Student: Which surface does this antibody Fv cover on its target, a GIY-YIG nuclease family protein from Actinomycetes?

The target sequence is MTPRLLRLRPWLIRALIPTDHIGTYLLYNGDGDLTYVGRSDTDIRRRLIRHSIDRQAEYFTYDIHHSVTSAFDVECALFHLHAGVLSNRLHPDKPDFHQAICIFCSIPQRRSKHS

The starting binder is VH: EVQLQQSGPELVQPGASVKISCKTSGYTFTSGSLHWVKQSHGKSLEWIGGIRHYNGKASYKQSFKDKATLTVDKSSSTAYMELNSLTSEDSAVYYCATESGNYWGQGTLVTVSA VL: DILLTQSPAILSVSPGERVSFSCRASQSVKGFLHWFQQRINGSPRLLIEYAIFAESGIPSRFSGSGSGTDFTLTINSVESEDIADYYCQQDRSSPPTFGSGTKLEIK

In silico complex, binder last:
């Protein structure tokens, strides 16, 4: 089931998303193509509004997370699933002090050290 | 409801240090950043710095890098700001606030007596 | 640092009058400009975020406008409870900075 794309507009973001919540999100261009994956460990509402004001996309989808580890795991999964089309320059940053590893970096097509 | 409860007023001598606390209640603060703001009498608000609760990583306005130290205690949901080498210019009300700016502590008056 | 200049320092108006607060940035902050109210002995209260969006529970008589360098907060019909200091704040660039404030007085 394809998720419904939301217009990346501050009024809609503010209507749907509470302040001060951890989340992950996907950004889409005007043609509906996925272009960016991201997360916020502090305030996804603020992060999305900043993307909107900077005109970085036309649509988005999002998910609220209850832990930084969960958000990192989902961001990492989405990044690797869509790596061929994303504009992200860098692999998702793991949270500080966490020993979390992006499990998809250990898949054969892009080998990484196992931790 | 979310509340930020700060420690009470401080009267201190020049050269001393003071440590102000900011305890969150009524809401999980594991995902937020906490920011500190100075308000001198008759003057505007000045951002001191901010700290991410989950990892204790702090950032500071350049003018406060040698004045303030921000820390968090995750187990008690309490943030701290320590001000060192106090002078009369440090006499002010100090606030903690969430990154969104929707929740502010009640303020802590610091008075540095001559 | 981005300087926010608020003028005038004091506004004195009668109840029911329309009042406007000016905030000018030393360089463009795009839409990253926020307005706070601070009543006597109170903490700052977020009124308007991102120049134009009123926060939940803010009376409809408050509105914000502007982008870039020139911003306005307007109270359409001032009430006695609006006696306060009003500050603009930007977070386009680090460090975040506040304006000098405008005190609203009711005649």

Tutor: The light chain (LC) lies against helices bearing R14, R46, I49, R50 and I53, while the heavy chain (HC) mostly meets loops around D20, T42 and F97. Every structure here is a model, and every binding effect is predicted from those models, not measured. Numbering is sequential along each chain. Binder residues carry HC or LC, untagged ones are the target's, and the template is the best design so far.

Student: HC Y27 grazes D20, and HC E99 hydrogen-bonds to T42 and salt-bridges R46. Do HC Y27→R and HC E99→R improve binding?

Tutor: Yes, a predicted improvement, so this becomes the template. HC R27 has no steady contact, and HC R99 packs against R46 despite their like charges. Arginines can stack, but these contacts don't really explain the gain.

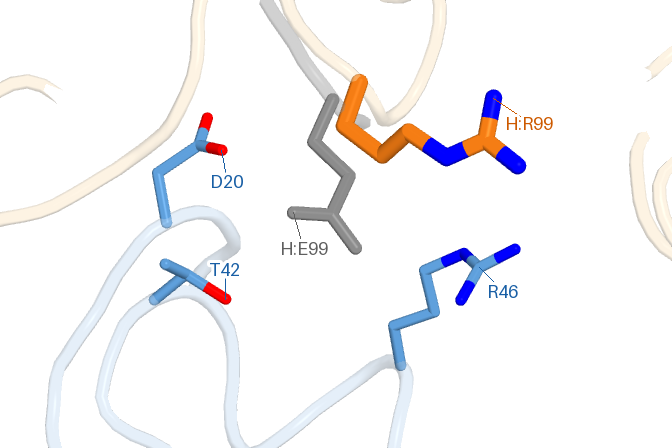
HC E99→R near target D20, T42 and R46, with the old side chain gray, the new one orange and target residues blue. In every panel, a dashed line is a polar contact in that particular model; the text goes by what most predictions agree on, which may be fewer bonds.

Student: In CDR-L2, LC Y50 rests on I49 and I53, LC A54 brushes R14, and LC E55 salt-bridges R14. With LC Y50→L, LC A54→T and LC E55→L, do we lose affinity?

Tutor: Yes, predicted affinity falls sharply. LC L50 reaches only I49, LC T54 still brushes R14, and LC L55 loses steady contact. Reduced hydrophobic cover and the missing charge pair may both matter.

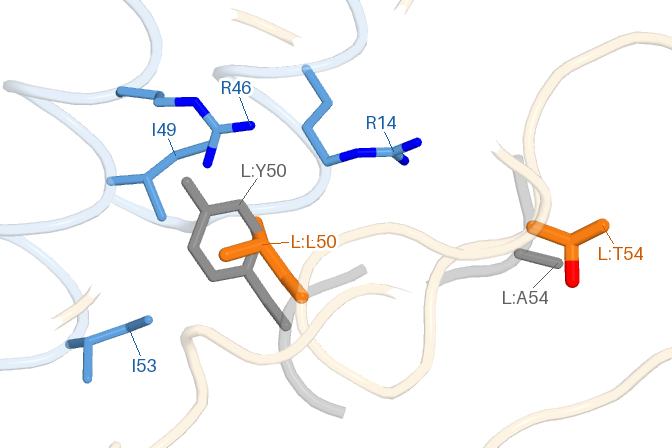
LC Y50→L and LC A54→T near target R14, R46, I49 and I53.

Student: HC Y54 packs against D41, V68 and F97, HC T98 grazes D20, and HC R99 lies against R46. Does HC Y54→A with HC T98→E and HC R99→L bind more tightly than the template?

Tutor: No, predicted binding is far weaker. The mutant finds no reliable placement, so its contacts can't be read. Removing a ring and putting an acid near D20 are both plausible costs.

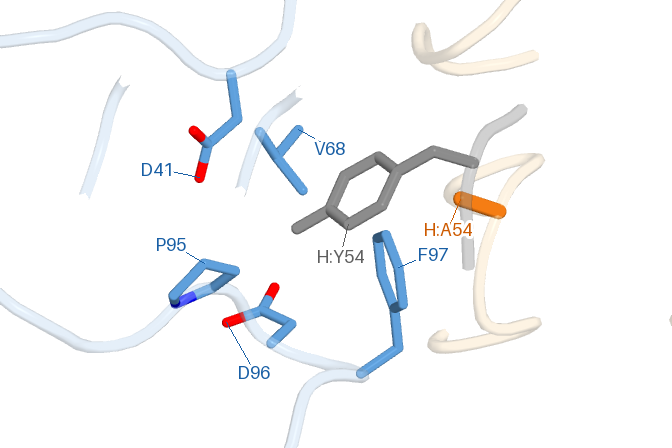
HC Y54→A near target D41, V68, P95, D96 and F97.

Student: LC R92, in CDR-L3, salt-bridges D54 but sits near the like-charged R50. LC R92→K: keep or toss?

Tutor: Either; predicted binding is about the same, and the template stays. LC K92 only skims R50. Losing an attraction and easing a repulsion may cancel out.

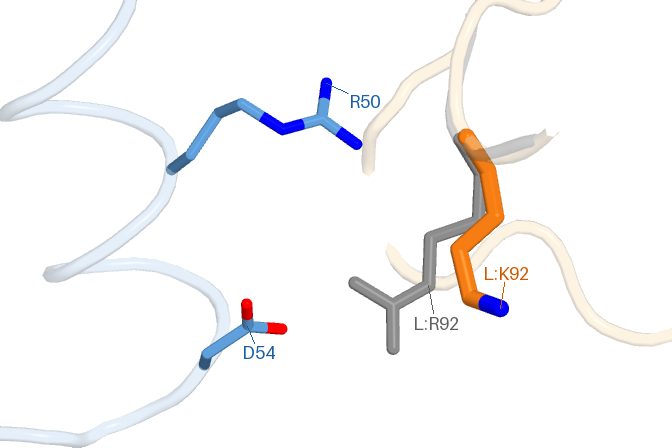
LC R92→K near target R50 and D54.

Student: HC N55 just reaches D96, and HC R99 leans on R46. Is HC N55→S with HC R99→H an improvement?

Tutor: No, a predicted regression. HC S55 packs against D96, while HC H99 makes backbone hydrogen bonds with D20 and R46 and touches D43. Those added contacts leave the decline unexplained.

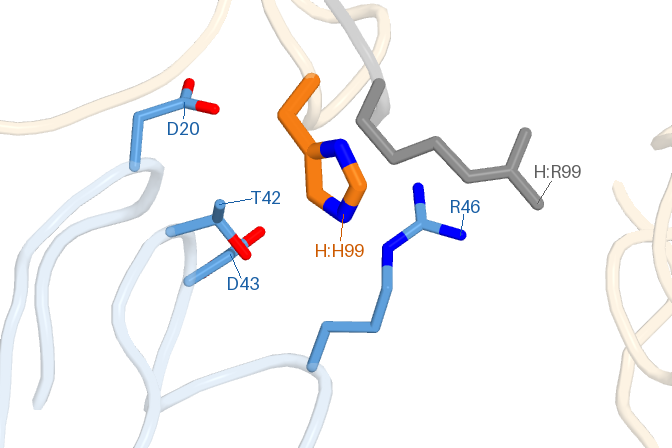
HC R99→H near target D20, T42, D43 and R46.

Student: LC D91 has a salt bridge to R46 and a backbone hydrogen bond with R50. Does LC D91→P cost affinity?

Tutor: Yes, predicted affinity drops. LC P91 makes neither bond and only grazes R50. Proline has no charge to offer these arginines and restricts the backbone, either of which could be responsible.

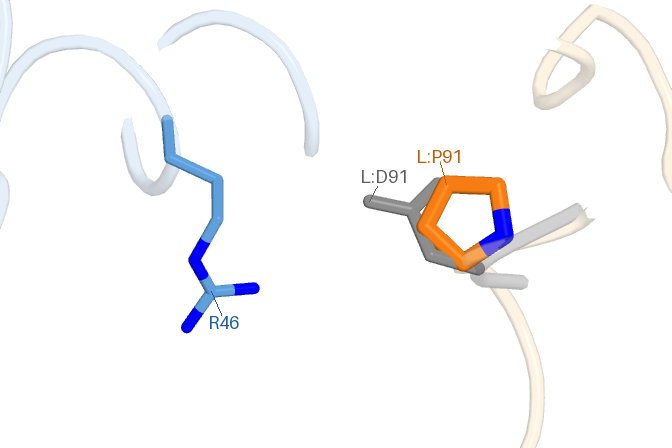
LC D91→P near target R46.

Student: LC K30, in CDR-L1, touches I53 and salt-bridges D54. Does LC K30→R bind more tightly when combined with LC D91→P, at the aspartate facing R46 and R50?

Tutor: No, modelled binding is far weaker, with no trustworthy pose. Proline alone cost less, so the bulkier arginine probably adds harm, at least in this pairing.

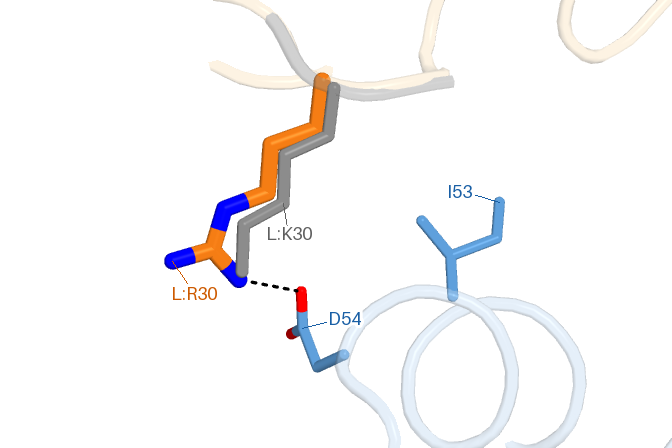
LC K30→R near target I53 and D54.

Student: HC S31 rests on I22, HC G32 skims T42, and LC Y50 covers I49 and I53. HC S31→N, HC G32→N and LC Y50→H: keep or toss?

Tutor: Toss; predicted binding worsens greatly. HC N31 loses steady contact, and HC N32 takes over I22. LC H50 still meets both isoleucines, though a smaller, more polar ring may suit them less. Replacing glycine could also disturb CDR-H1.

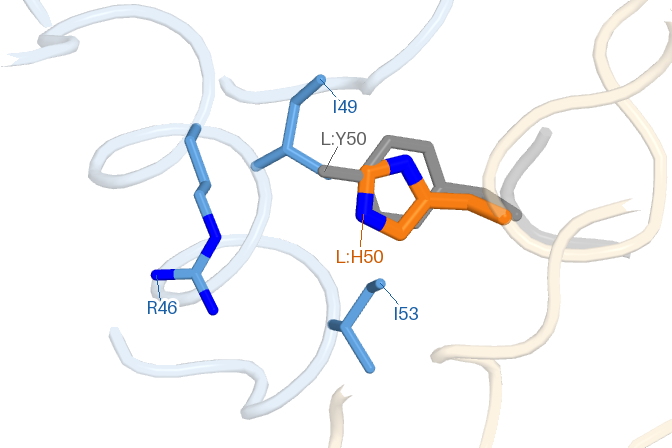
LC Y50→H near target R46, I49 and I53.

Student: HC T30, in CDR-H1, has no consistent target contact. Does HC T30→S improve anything?

Tutor: No, predicted binding is neither better nor worse, so the template stands. HC S30 barely reaches I22, and a methyl group at the fringe presumably matters little.

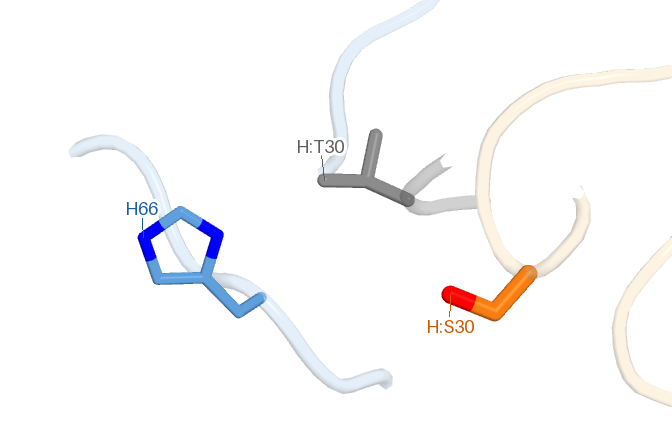
HC T30→S with target H66, the old binder overlaid on the new pose.

Student: LC F53 lies against P10, W11 and R14. If we make LC F53→Y, do we lose affinity?

Tutor: No, we are predicted to gain it, and the change joins the template. LC Y53 keeps the same partners. Its hydroxyl may suit this partly polar patch, although no new hydrogen bond appears.

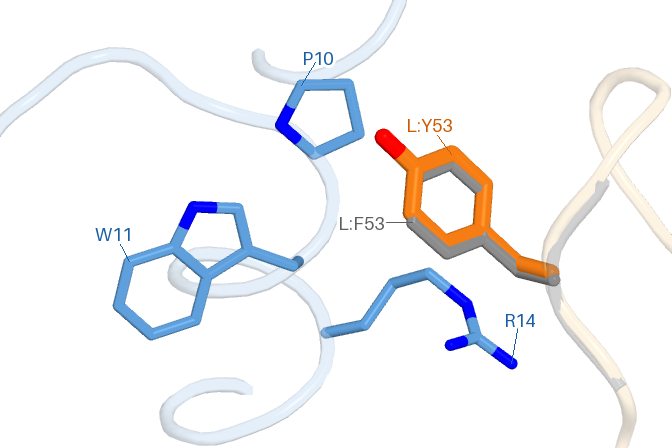
LC F53→Y near target P10, W11 and R14.

Student: In this template, HC G32 and T42 share a hydrogen bond between their backbones. Does HC G32→D bind more tightly?

Tutor: No, predicted binding is weaker. That bond disappears, and HC D32 only brushes I22, D41, T42 and V68. A side chain probably obstructs the close approach that glycine allows.

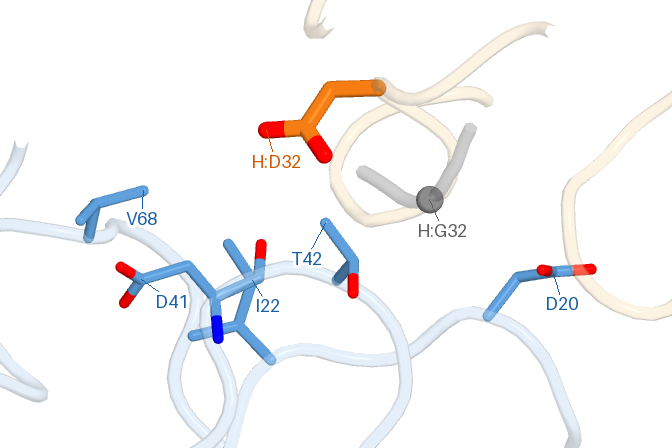
HC G32→D near target D20, I22, D41, T42 and V68.

Student: HC S33 grazes D20, HC Y54 packs against D41, V68 and F97, and HC N102 grazes T19. Keep or toss HC S33→E, HC Y54→H and HC N102→D?

Tutor: Keep all three in the template; predicted binding improves. HC E33 settles against T42, and HC D102 hydrogen-bonds to T19, despite the like-charged D20 nearby. HC H54 retains D41 and V68, while HC K57 picks up F97. The new polar contacts may help, but no single change can take credit.

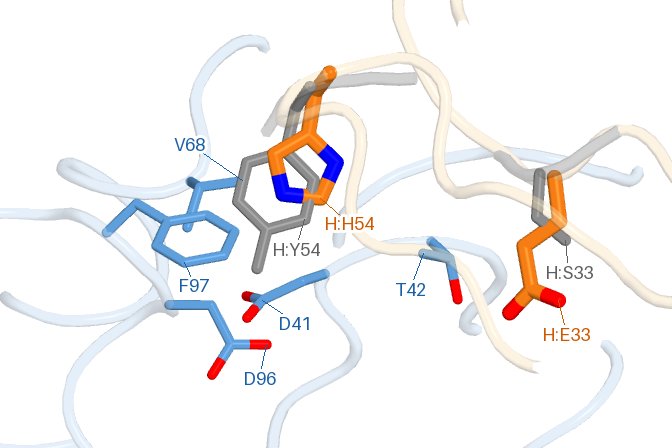
HC Y54→H and HC S33→E near target D41, T42, V68, D96 and F97.

Student: HC R52 touches T42 and salt-bridges D96, LC G31 skims I53, and LC R92 has a backbone hydrogen bond with R50. Are HC R52→K, LC G31→M and LC R92→D an improvement?

Tutor: Yes, a predicted improvement, and all three carry forward. HC K52 keeps both contacts, LC M31 packs onto I53, and LC D92 adds a salt bridge to R50. R46 now pairs with HC E33 instead of LC D91. Better charge matching and hydrophobic cover are likely contributors.

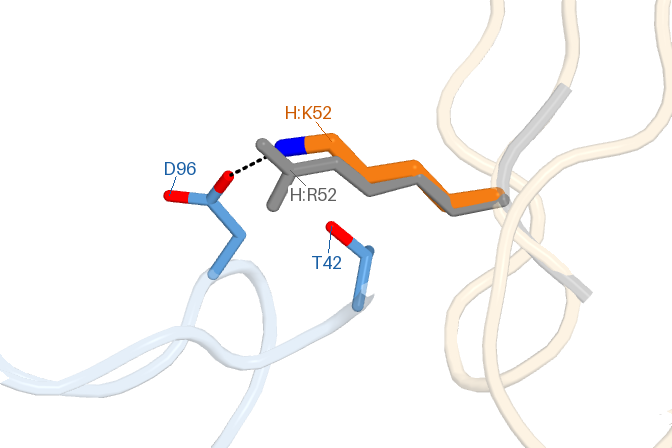
HC R52→K near target T42 and D96.

Student: HC N55 hydrogen-bonds to the D96 backbone and touches F97, HC T98 grazes D20, and HC R99 meets R46. Do HC N55→I, HC T98→Y and HC R99→K cost affinity?

Tutor: Yes, computed affinity falls. HC I55 packs against D96 and F97 without the hydrogen bond, HC Y98 meets D20, and HC K99 stays against R46. HC E33 loses both T42 and R46, so added packing may not repay the lost polar contacts.

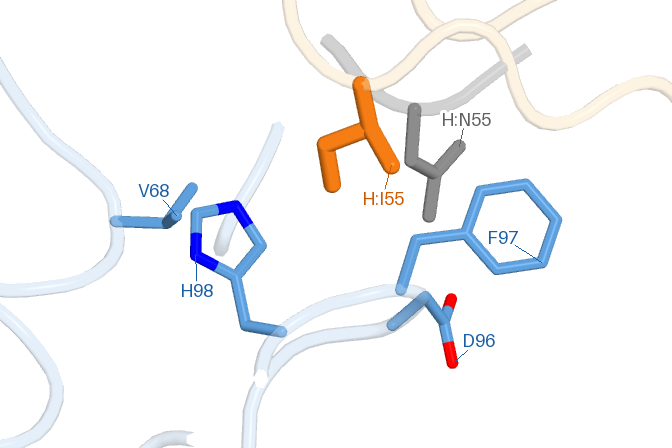
HC N55→I near target V68, D96, F97 and H98.

Student: HC G32 and LC A54 make backbone hydrogen bonds with T42 and R14 respectively, and HC R99 rests on R46. Is binding tighter with HC G32→L, HC R99→Y and LC A54→L?

Tutor: No, it is predicted to be weaker. HC Y99 still rests on R46, but HC L32 meets D20 instead and LC L54 only skims R14. Both backbone bonds vanish, perhaps because the leucines need too much room.

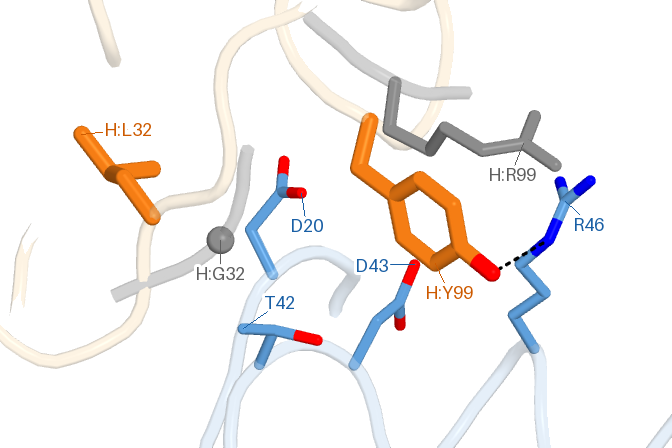
HC R99→Y and HC G32→L near target D20, T42, D43 and R46.

Student: HC R99 packs against R46, and LC Y50 spans I49 and I53. HC R99→K with LC Y50→M: keep or toss?

Tutor: Toss; predicted binding is much worse. HC K99 only brushes D20 and T42, LC M50 misses I53, and HC E33 loses its bridge to R46. Flexible chains may be poor substitutes for the flat groups of arginine and tyrosine.

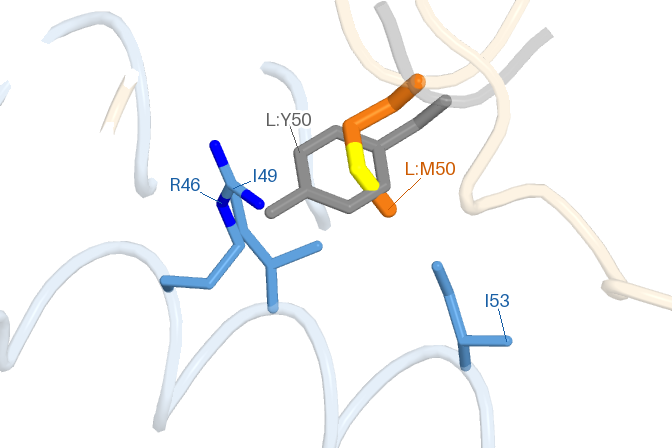
LC Y50→M near target R46, I49 and I53.

Student: LC F32 lies on R50 and I53, and LC Y53 on P10, W11 and R14. Do LC F32→I and LC Y53→I improve binding?

Tutor: No, a large predicted regression. LC I32 keeps its partners, but LC I53 touches only R14, and LC A54 loses its backbone bond. Branched side chains probably cannot cover these surfaces as rings do.

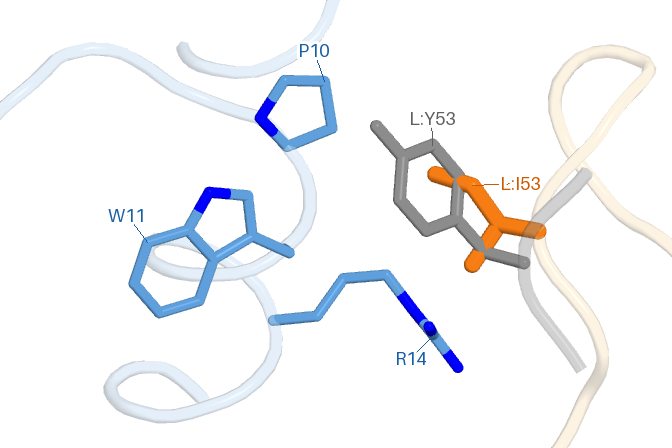
LC Y53→I near target P10, W11 and R14.

Student: Which design is best overall?

Tutor: The template carrying HC Y27→R, HC S33→E, HC R52→K, HC Y54→H, HC E99→R, HC N102→D, LC G31→M, LC F53→Y and LC R92→D. Its interface is modelled with confidence, and it is predicted to bind far better than the start.

Its sequence is VH: EVQLQQSGPELVQPGASVKISCKTSGRTFTSGELHWVKQSHGKSLEWIGGIKHHNGKASYKQSFKDKATLTVDKSSSTAYMELNSLTSEDSAVYYCATRSGDYWGQGTLVTVSA VL: DILLTQSPAILSVSPGERVSFSCRASQSVKMFLHWFQQRINGSPRLLIEYAIYAESGIPSRFSGSGSGTDFTLTINSVESEDIADYYCQQDDSSPPTFGSGTKLEIK

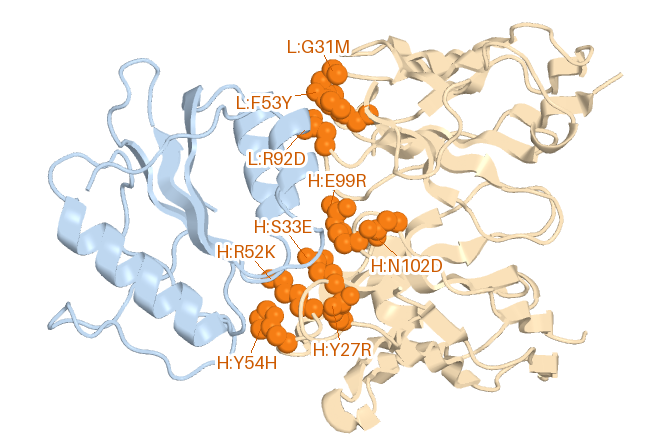
The final complex, target pale blue and binder pale orange, with side chains that differ from the start as orange spheres.

Student: So what does this target want from a binder?

Tutor: On the helices, the predictions favor aromatic cover: LC Y53 over P10, W11 and R14, LC Y50 over I49 and I53, and LC F32 over R50 and I53, with LC M31 alongside. Acids face the target's arginines: LC E49 and LC E55 at R14, HC E33 at R46, and LC D92 at R50. Lysines face its aspartates: LC K30 at D54, and HC K52 and HC K57 at D96.

Along the loops, they favor hydrogen bonds from HC G32 to T42, HC N55 to D96 and HC D102 to T19, with the HC H54 ring against V68. HC R99 is retained despite neighboring R46, since every mutant replacing it fares worse, though always with other changes present.

They disfavor a side chain at HC 32, proline at LC 91, and aliphatic replacements for the light chain's aromatic contacts. The evidence is cleanest for LC F53→Y and against HC G32→D and LC D91→P, each made alone; the rest relies on combined changes or modelled contacts.